# Mutations in a nanobody designed against Reyvirus DNA primase

Target, DNA primase from Reyvirus (possibly a single domain): MKVWAAAVVNNGGDHYVFVSLNKEGIREQILEMARNECDDRAYFEKYYADDYLDYDDYLVDQYLIQAHEEIDL

Starting nanobody, numbered sequentially along the chain: QVQLVESGGGLVQAGGSLRLSCAASGFTVDVWRMEWYRQAPGKEREGVAYIAIFGHGTRYADSVKGRFTISRDNAKNTVYLQMNSLKPEDTAVYYCNVRRRTISGTRENYWGQGTQVTVSA

Predicted complex (target, then binder):
């Protein structure tokens, strides 16, 4: 069985590891964390709206350090 | 370390097609935001197409929408730009780009050397 693992840093500089069966699950975990602690929407709209698909895409980019798919557990 | 090598450029007549390739090493194209830029003589570099982190979606500049397609082959760690219905206005050096965060929190941009696309009338 393969899983995805991601290293993430939150707004306060703390590191986490997220695990999921797929990339979408990693993305959702990052977004859940980011939405609870980060409110950059006004800053995003002013400086980055043309650089990203949307605010969620921007948040994922701010938190993700690296990710990879693990081979069989 | 991180390297991007573009290829596939050349001379083509208007209305023709080309496929550009961006071979990546030192990171996984499956994860990171990958983008094609272009720079025409005397102009600033402009974004053409990109794939979002985790491949969540794609975005195109209005000037190429419907004609260009960005894609990737994760097994080959390569990103492509399929360019159809080419116009003289598409003449430029095309660059592949990745943005990624380092462990220290610094944001880094990596660029390939570029590949020339010339579209003759």

All structures and effects on binding reported here are computed predictions, not measurements.

Round 1. With binder Phe54 mutated to Met, predicted binding is worse than that of the reference (the best design so far, here the starting one). In CDR2, the Phe ring lies against target Lys23, Ile26, Arg27, Val60, Leu64 and Ala67. Met keeps Ile26 and Arg27 but trades the rest for Ile30, Ile65 and His68, while CDR1 loses contact with target Trp4. A flexible chain probably fills this largely hydrophobic site less well than a ring, and Phe54 stays.

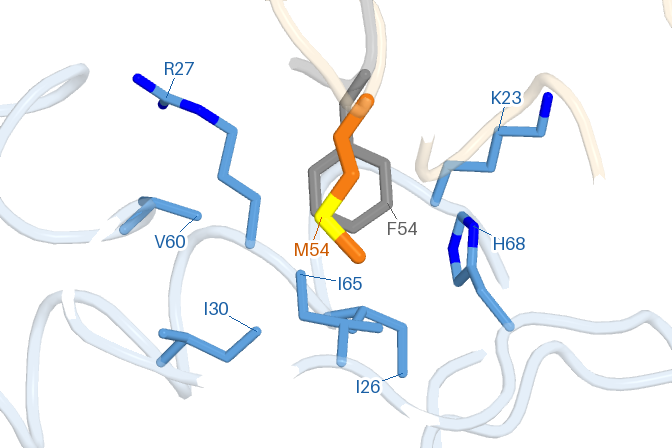
Phe54 to Met near target Lys23, Ile26, Arg27 and Ile65, with the old side chain gray, the new one orange and target residues blue. Dashes in these pictures mark polar contacts in a single prediction; the text goes by what most predictions agree on, which may be fewer bonds.

Round 2. The binder's Arg101 to Asn variant is predicted to bind about as tightly as the reference. This CDR3 Arg touches target Gln62 and hydrogen bonds to its backbone, whereas Asn bonds to the backbone of Asp61 and Leu64. One polar attachment appears to substitute for another, and Arg101 is retained.

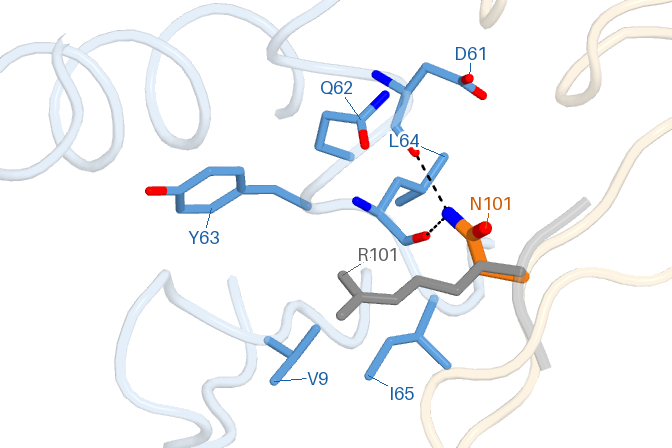
Arg101 to Asn near target Asp61, Gln62 and Leu64.

Round 3. The effect of binder Tyr50 to Arg on predicted binding is negative. In CDR2, Tyr rests against target Tyr52 and Leu53 and hydrogen bonds to Asp57 and the Leu53 backbone. The variant cannot be placed reliably, so its contacts are unknown. Despite the acidic residues nearby, a charged side chain may suit this hydrophobic patch poorly. The mutation is dropped.

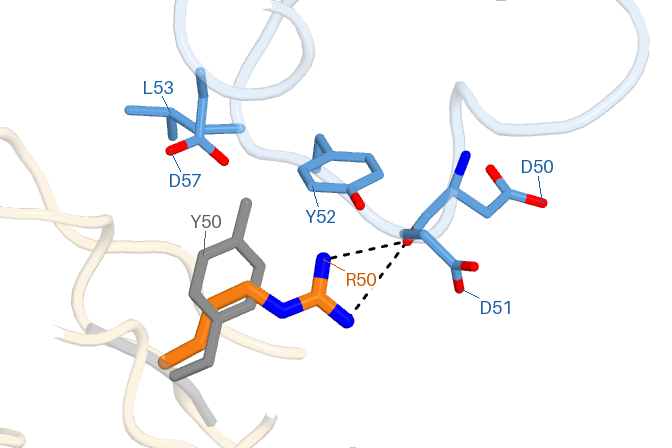
Tyr50 to Arg near target Tyr52, Leu53 and Asp57.

Round 4. Computationally, the binder carrying Tyr50 to Ile, Ala52 to Thr, Arg101 to Gly and Ile103 to Arg compares unfavorably with the reference. The binder shifts on the target. Its Arg103 leaves target Ile65 for Tyr43 and a salt bridge with Asp40, and its Thr52 adds contact with Asp57. However, Ile50 and Gly101 only graze the target, losing their predecessors' hydrogen bonds. No single mutation can be blamed, and none is kept.

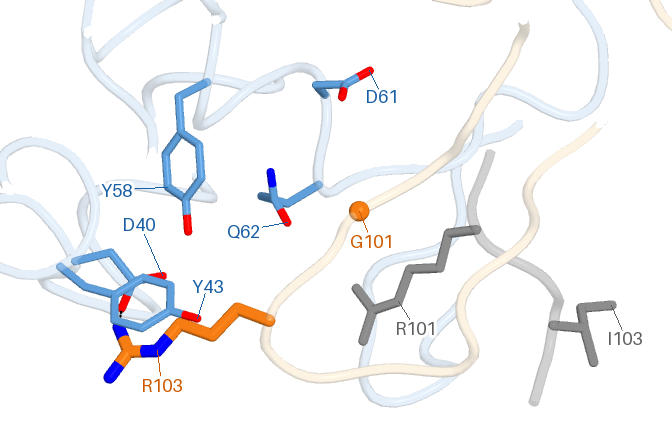
Ile103 to Arg and Arg101 to Gly near target Asp40, Tyr43, Asp61 and Gln62, with the old binder laid onto the new pose.

Round 5. With Tyr50 to Asn, Ile53 to Leu, Phe54 to Val and Arg107 to Lys, the binder is predicted to underperform the reference by a wide margin. No dependable complex emerges. In the reference, binder Ile53 covers target Val60, Asp61 and Leu64, and Arg107 in CDR3 forms a salt bridge with Asp61. Shrinking positions 50 and 54 plausibly removes too much hydrophobic contact, although the causes cannot be separated. The set is discarded.

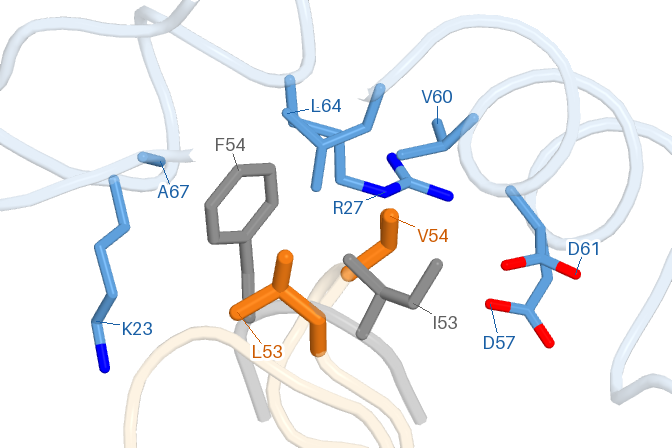
Phe54 to Val and Ile53 to Leu near target Lys23, Val60 and Leu64, with the variant laid onto the earlier pose.

Round 6. After binder Tyr50 is mutated to Leu, predicted binding is better than that of the reference. Leu keeps the contacts with target Tyr52 and Leu53 while giving up the hydrogen bonds of the Tyr hydroxyl, and binder Arg99 gains a salt bridge with target Asp51. The patch therefore seems to need nonpolar contact more than those bonds. This variant becomes the reference.

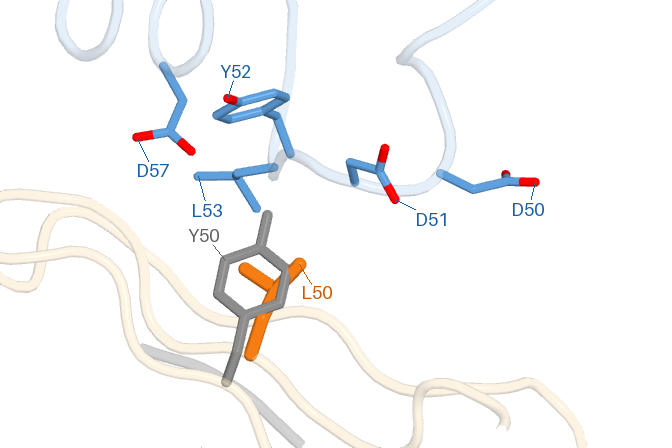
Tyr50 to Leu near target Asp51, Tyr52, Leu53 and Asp57.

Round 7. The binder's Ile53 to Phe variant is predicted to bind more tightly than the reference. Both CDR2 residues touch target Val60 and Asp61 and make a backbone hydrogen bond to Asp57, but Phe also reaches Leu64, which Ile no longer does in the Leu50 design. The larger ring probably covers this helical surface more fully. Binder Arg99 also moves its salt bridge from target Asp51 to Asp61 and hydrogen bonds to Tyr52. Phe53 joins Leu50 in the reference.

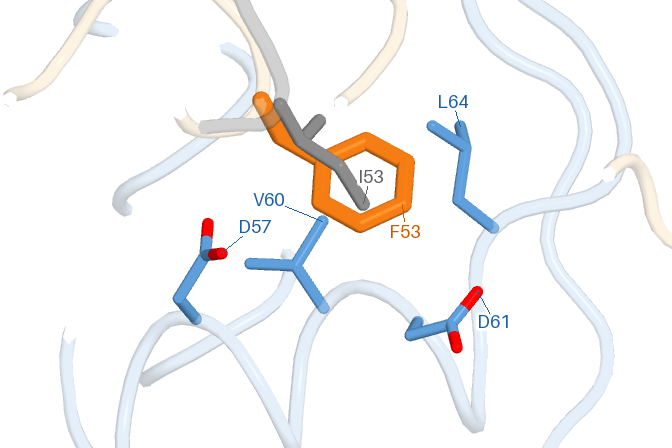
Ile53 to Phe near target Asp57, Val60, Asp61 and Leu64.

Round 8. The combined effect of binder Leu50 to Tyr, Ala52 to Pro, Phe53 to Ile and Arg107 to Tyr on predicted binding is strongly negative. The binder's position becomes uncertain. Besides undoing both earlier gains, the set removes the charge that pairs with target Asp61 and puts a rigid Pro where Ala meets target Leu53. Any of these could contribute, and the reference stands.

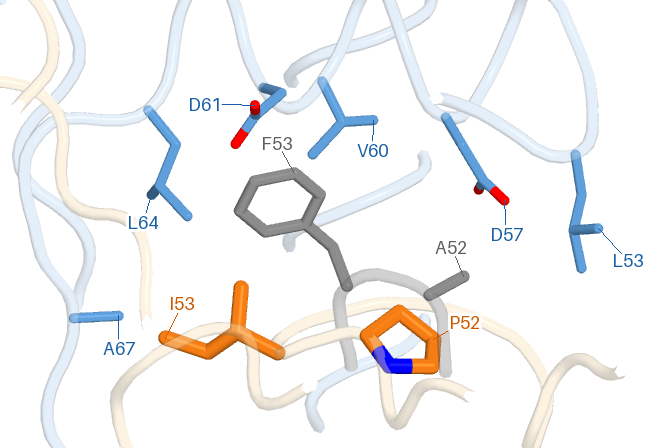
Phe53 to Ile and Ala52 to Pro near target Leu53, Val60 and Leu64.

Round 9. In the computed comparison, the binder carrying Asp30 to Val fares worse than the reference. Val still touches target Trp4 and Lys23 from CDR1 but cannot form the salt bridge with Lys23, and binder Leu50 loses contact with target Leu53. The negative charge is probably useful here, particularly as the binder's framework Arg72 also lies near Lys23. Asp30 stays.

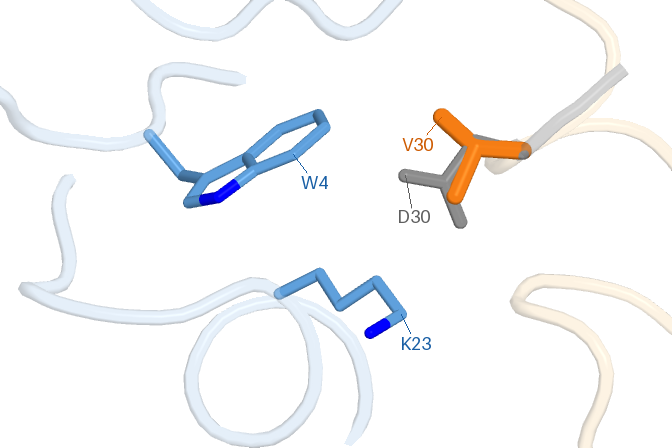
Asp30 to Val near target Trp4 and Lys23.

Round 10. With Asp30 to Ser, Phe53 to Glu, Arg101 to Ser and Arg107 to Met, the binder is predicted to fall far short of the reference. No trustworthy placement is found. The set removes the side chains that form salt bridges with target Lys23 and Asp61, along with the Arg that bonds to the Gln62 backbone. Glu53 would also bring a negative charge close to target Asp57 and Asp61. These are plausible costs, and nothing is carried forward.

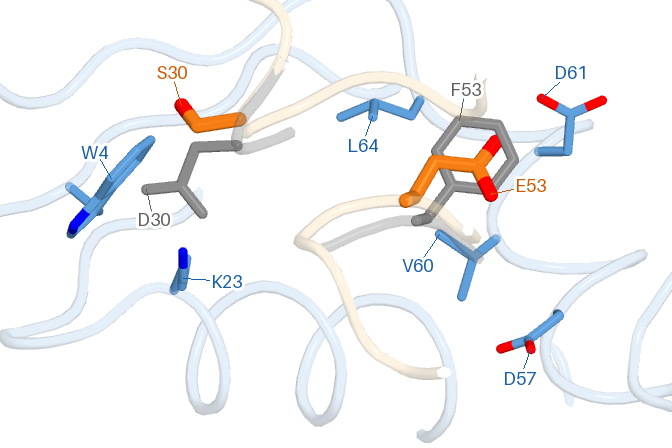
Phe53 to Glu and Asp30 to Ser near target Lys23, Asp57 and Asp61.

Round 11. Following binder Thr102 to Ser, predicted binding is on par with that of the reference. This CDR3 Thr has no stable contact with the target, and Ser only brushes target Ile65, while binder Asp30 loses contact with Trp4. Removing a methyl group at the edge of the interface apparently matters little. The reference is unchanged.

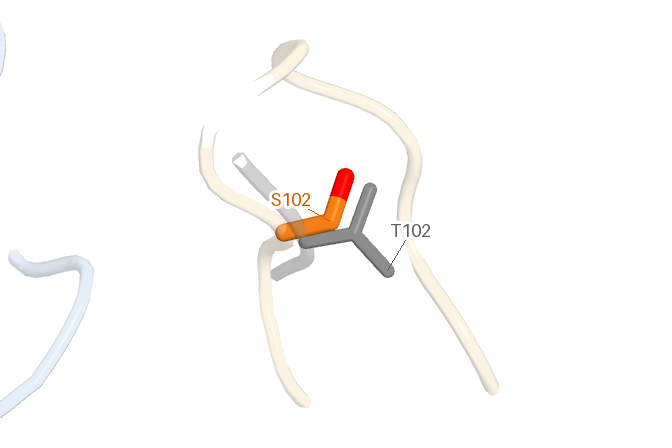
Thr102 to Ser, with no target residue close enough to be drawn.

Round 12. The binder's Ile103 to Arg variant is expected to bind about as tightly as the reference. Ile makes only marginal contact with target Ile65, and Arg finds no lasting partner, so the Asp40 salt bridge of round 4 does not recur. Binder His56 gains a hydrogen bond to target Glu24 without evident benefit. Ile103 remains.

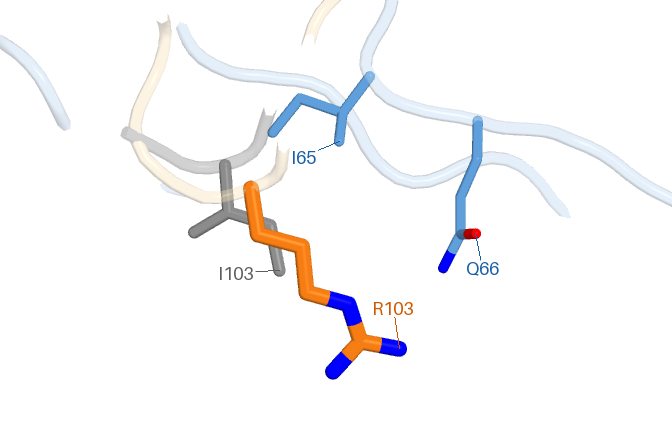
Ile103 to Arg near target Ile65 and Gln66.

Round 13. Together, binder Ala52 to Arg, Phe53 to Thr, Arg99 to Tyr and Arg100 to Glu have a strongly negative effect on predicted binding. The complex is too uncertain to read. Arg may crowd the site where Ala meets target Leu53, and Thr offers less hydrophobic surface than Phe. The CDR3 mutations remove the Arg99 salt bridge with target Asp61 and make the loop less positive against an acidic target. The set is not adopted.

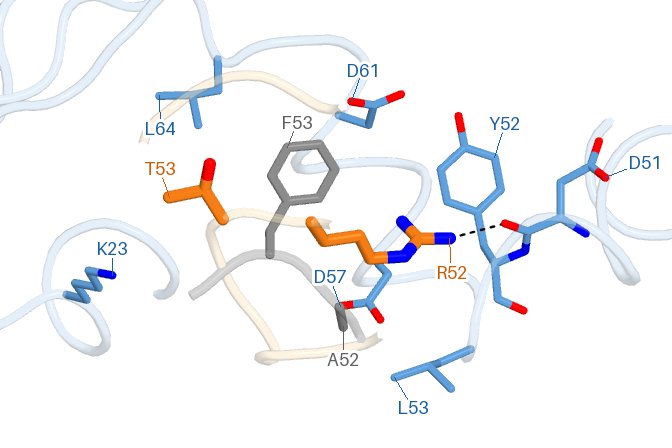
Phe53 to Thr and Ala52 to Arg near target Leu53, Asp57, Asp61 and Leu64.

Round 14. Computationally, the binder carrying Phe53 to Gly compares very unfavorably with the reference. Gly retains only a faint contact with target Asp57, losing the backbone hydrogen bond and the contacts with Val60, Asp61 and Leu64. Neighboring binder Phe54 picks up Val60, apparently without compensating. This single mutation points to Phe53 as an anchor, and the Phe is retained.

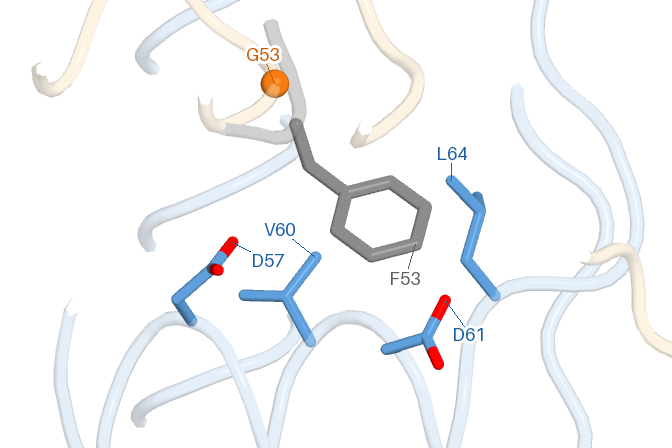
Phe53 to Gly near target Asp57, Val60, Asp61 and Leu64.

Round 15. With Thr28 to Ser, Val31 to Ile, Phe54 to Pro and Arg107 to Phe, the binder is predicted to underperform the reference severely. It takes up no well-defined position. In the reference, binder Thr28 has no regular target contact, and Val31 rests against target Trp4 and Ala67. Losing the Phe54 ring and the Arg107 salt bridge seems likelier to matter than the conservative CDR1 mutations. All are dropped.

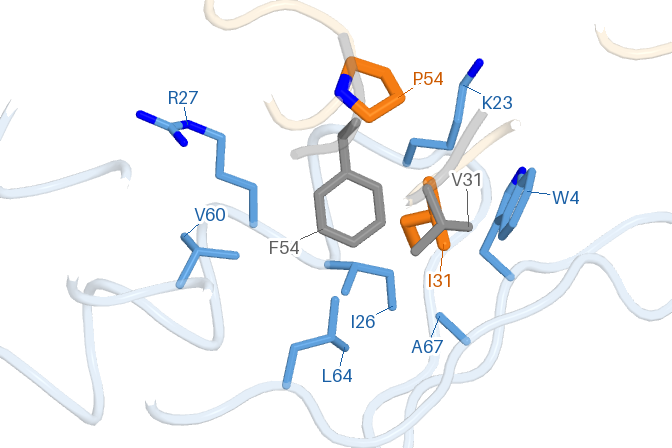
Phe54 to Pro and Val31 to Ile near target Trp4, Ile26, Leu64 and Ala67.

Round 16. With binder Phe54 to Pro alone, predicted binding is far worse than that of the reference. Again the binder cannot be located with confidence, so this mutation would suffice to account for round 15. Pro probably cannot span target Lys23, Ile26, Arg27, Leu64 and Ala67 as Phe does, and it may also distort CDR2. Phe54 stays.

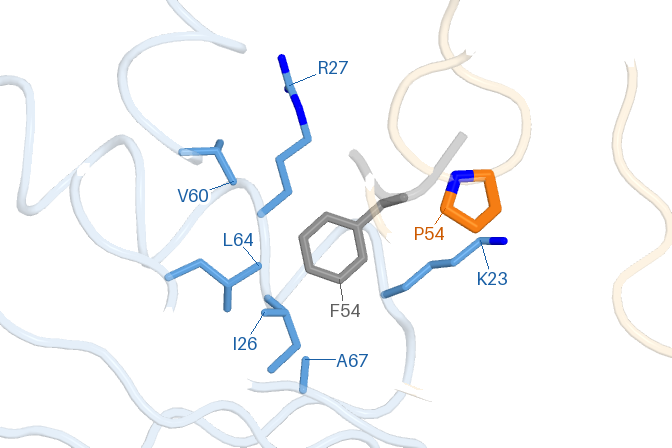
Phe54 to Pro near target Lys23, Ile26, Leu64 and Ala67, with the variant laid onto the earlier pose.

Round 17. The binder's Phe53 to Asn variant is predicted to bind much less tightly than the reference. Asn still touches target Val60 and Asp61 and adds a hydrogen bond to Asp61, but it loses Leu64 and the backbone bond to Asp57. Binder Leu50 also loses contact with target Tyr52. The new polar bond seems a poor substitute for hydrophobic bulk, and the reference stands.

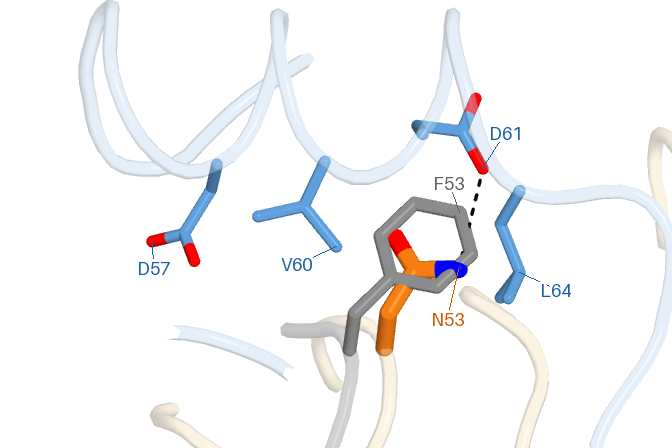
Phe53 to Asn near target Asp57, Val60, Asp61 and Leu64.

Round 18. The joint effect of binder Val31 to Glu, Arg99 to Ala, Arg101 to Val and Arg107 to His on predicted binding is strongly negative. No reliable arrangement is obtained. CDR3 loses the arginines that engage target Tyr52, Asp61 and Gln62, while Glu31 puts a charge where Val meets the nonpolar Trp4 and Ala67. Either change in chemistry could be responsible, and the set is discarded.

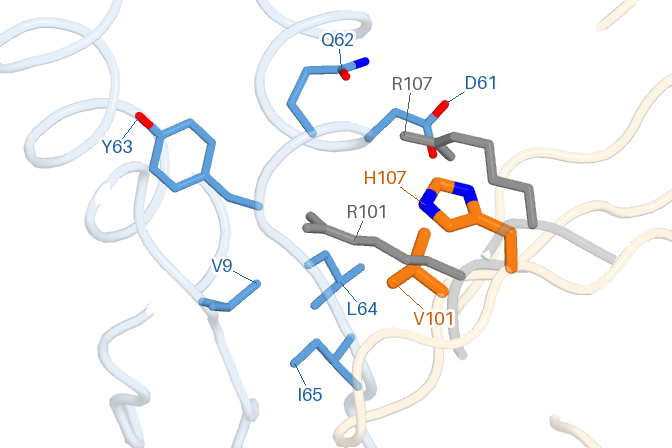
Arg101 to Val and Arg107 to His near target Asp61 and Gln62, with the variant laid onto the earlier pose.

Round 19. In the computed comparison, the binder carrying Thr102 to Ser, Ile103 to Arg, Ser104 to Trp and Glu108 to Gly fares better than the reference. Previously these CDR3 positions made little or no contact. Trp104 now lies against target Val9, Asn10, Asn11, Gln62 and Tyr63. Binder Arg103 forms a salt bridge with target Asp40, and both it and Ser102 hydrogen bond with Gln62, while Gly108 stays clear of the target. Elsewhere, binder Arg100 gains a salt bridge with target Asp61, and binder Trp32 loses Leu64 and Ile65. Since Ser102 and Arg103 are each neutral alone, the large Trp may hold the loop in a new arrangement, perhaps helped by the flexible Gly, but neither is tested separately. The whole set is kept.

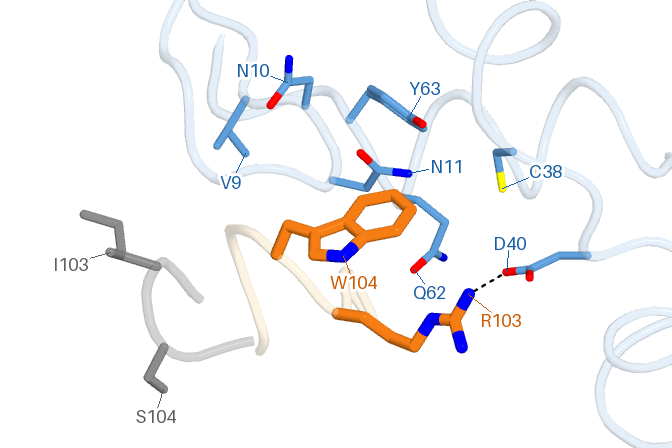
Ser104 to Trp and Ile103 to Arg near target Val9, Asp40, Gln62 and Tyr63, with the old binder laid onto the new pose.

The round 19 design is the best overall, with a confidently modelled interface and predicted binding far better than at the start. It carries Leu50, Phe53, Ser102, Arg103, Trp104 and Gly108.

Final sequence: QVQLVESGGGLVQAGGSLRLSCAASGFTVDVWRMEWYRQAPGKEREGVALIAFFGHGTRYADSVKGRFTISRDNAKNTVYLQMNSLKPEDTAVYYCNVRRRSRWGTRGNYWGQGTQVTVSA

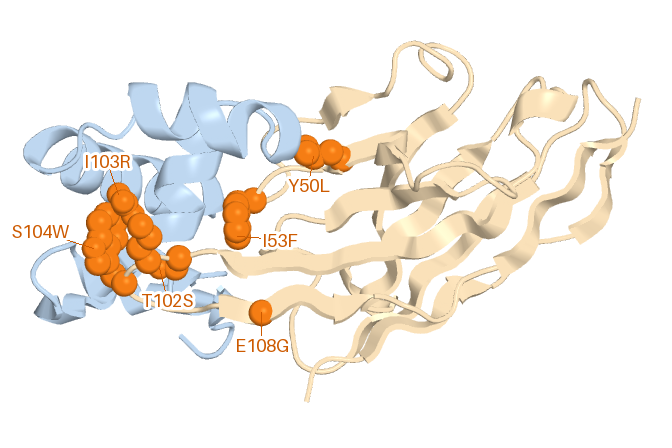
The final complex, with the target pale blue, the binder pale orange and side chains that differ from the start as orange spheres.

Against this target, the predictions favor a hydrophobic core in CDR2. Binder Phe53 covers target Val60 and Leu64, Phe54 lies against Lys23, Ile26, Leu64 and Ala67, and Leu50 meets target Tyr52 and Leu53. In CDR1, they favor an acidic residue at position 30 to pair with target Lys23.

In CDR3, the favored design presents positive charge to the acidic surface, with binder Arg100, Arg101 and Arg103 pairing with target Asp61, Asp51 and Asp40, respectively. It also places a large aromatic residue at position 104 against target Val9 and Tyr63, although the support for this comes only from a combination of mutations.

The predictions disfavor a small or polar residue at binder position 53, Met or Pro at 54, Arg at 50 and loss of the charge at 30. Removing several CDR3 arginines at once also looks risky, though it is only tested alongside other mutations.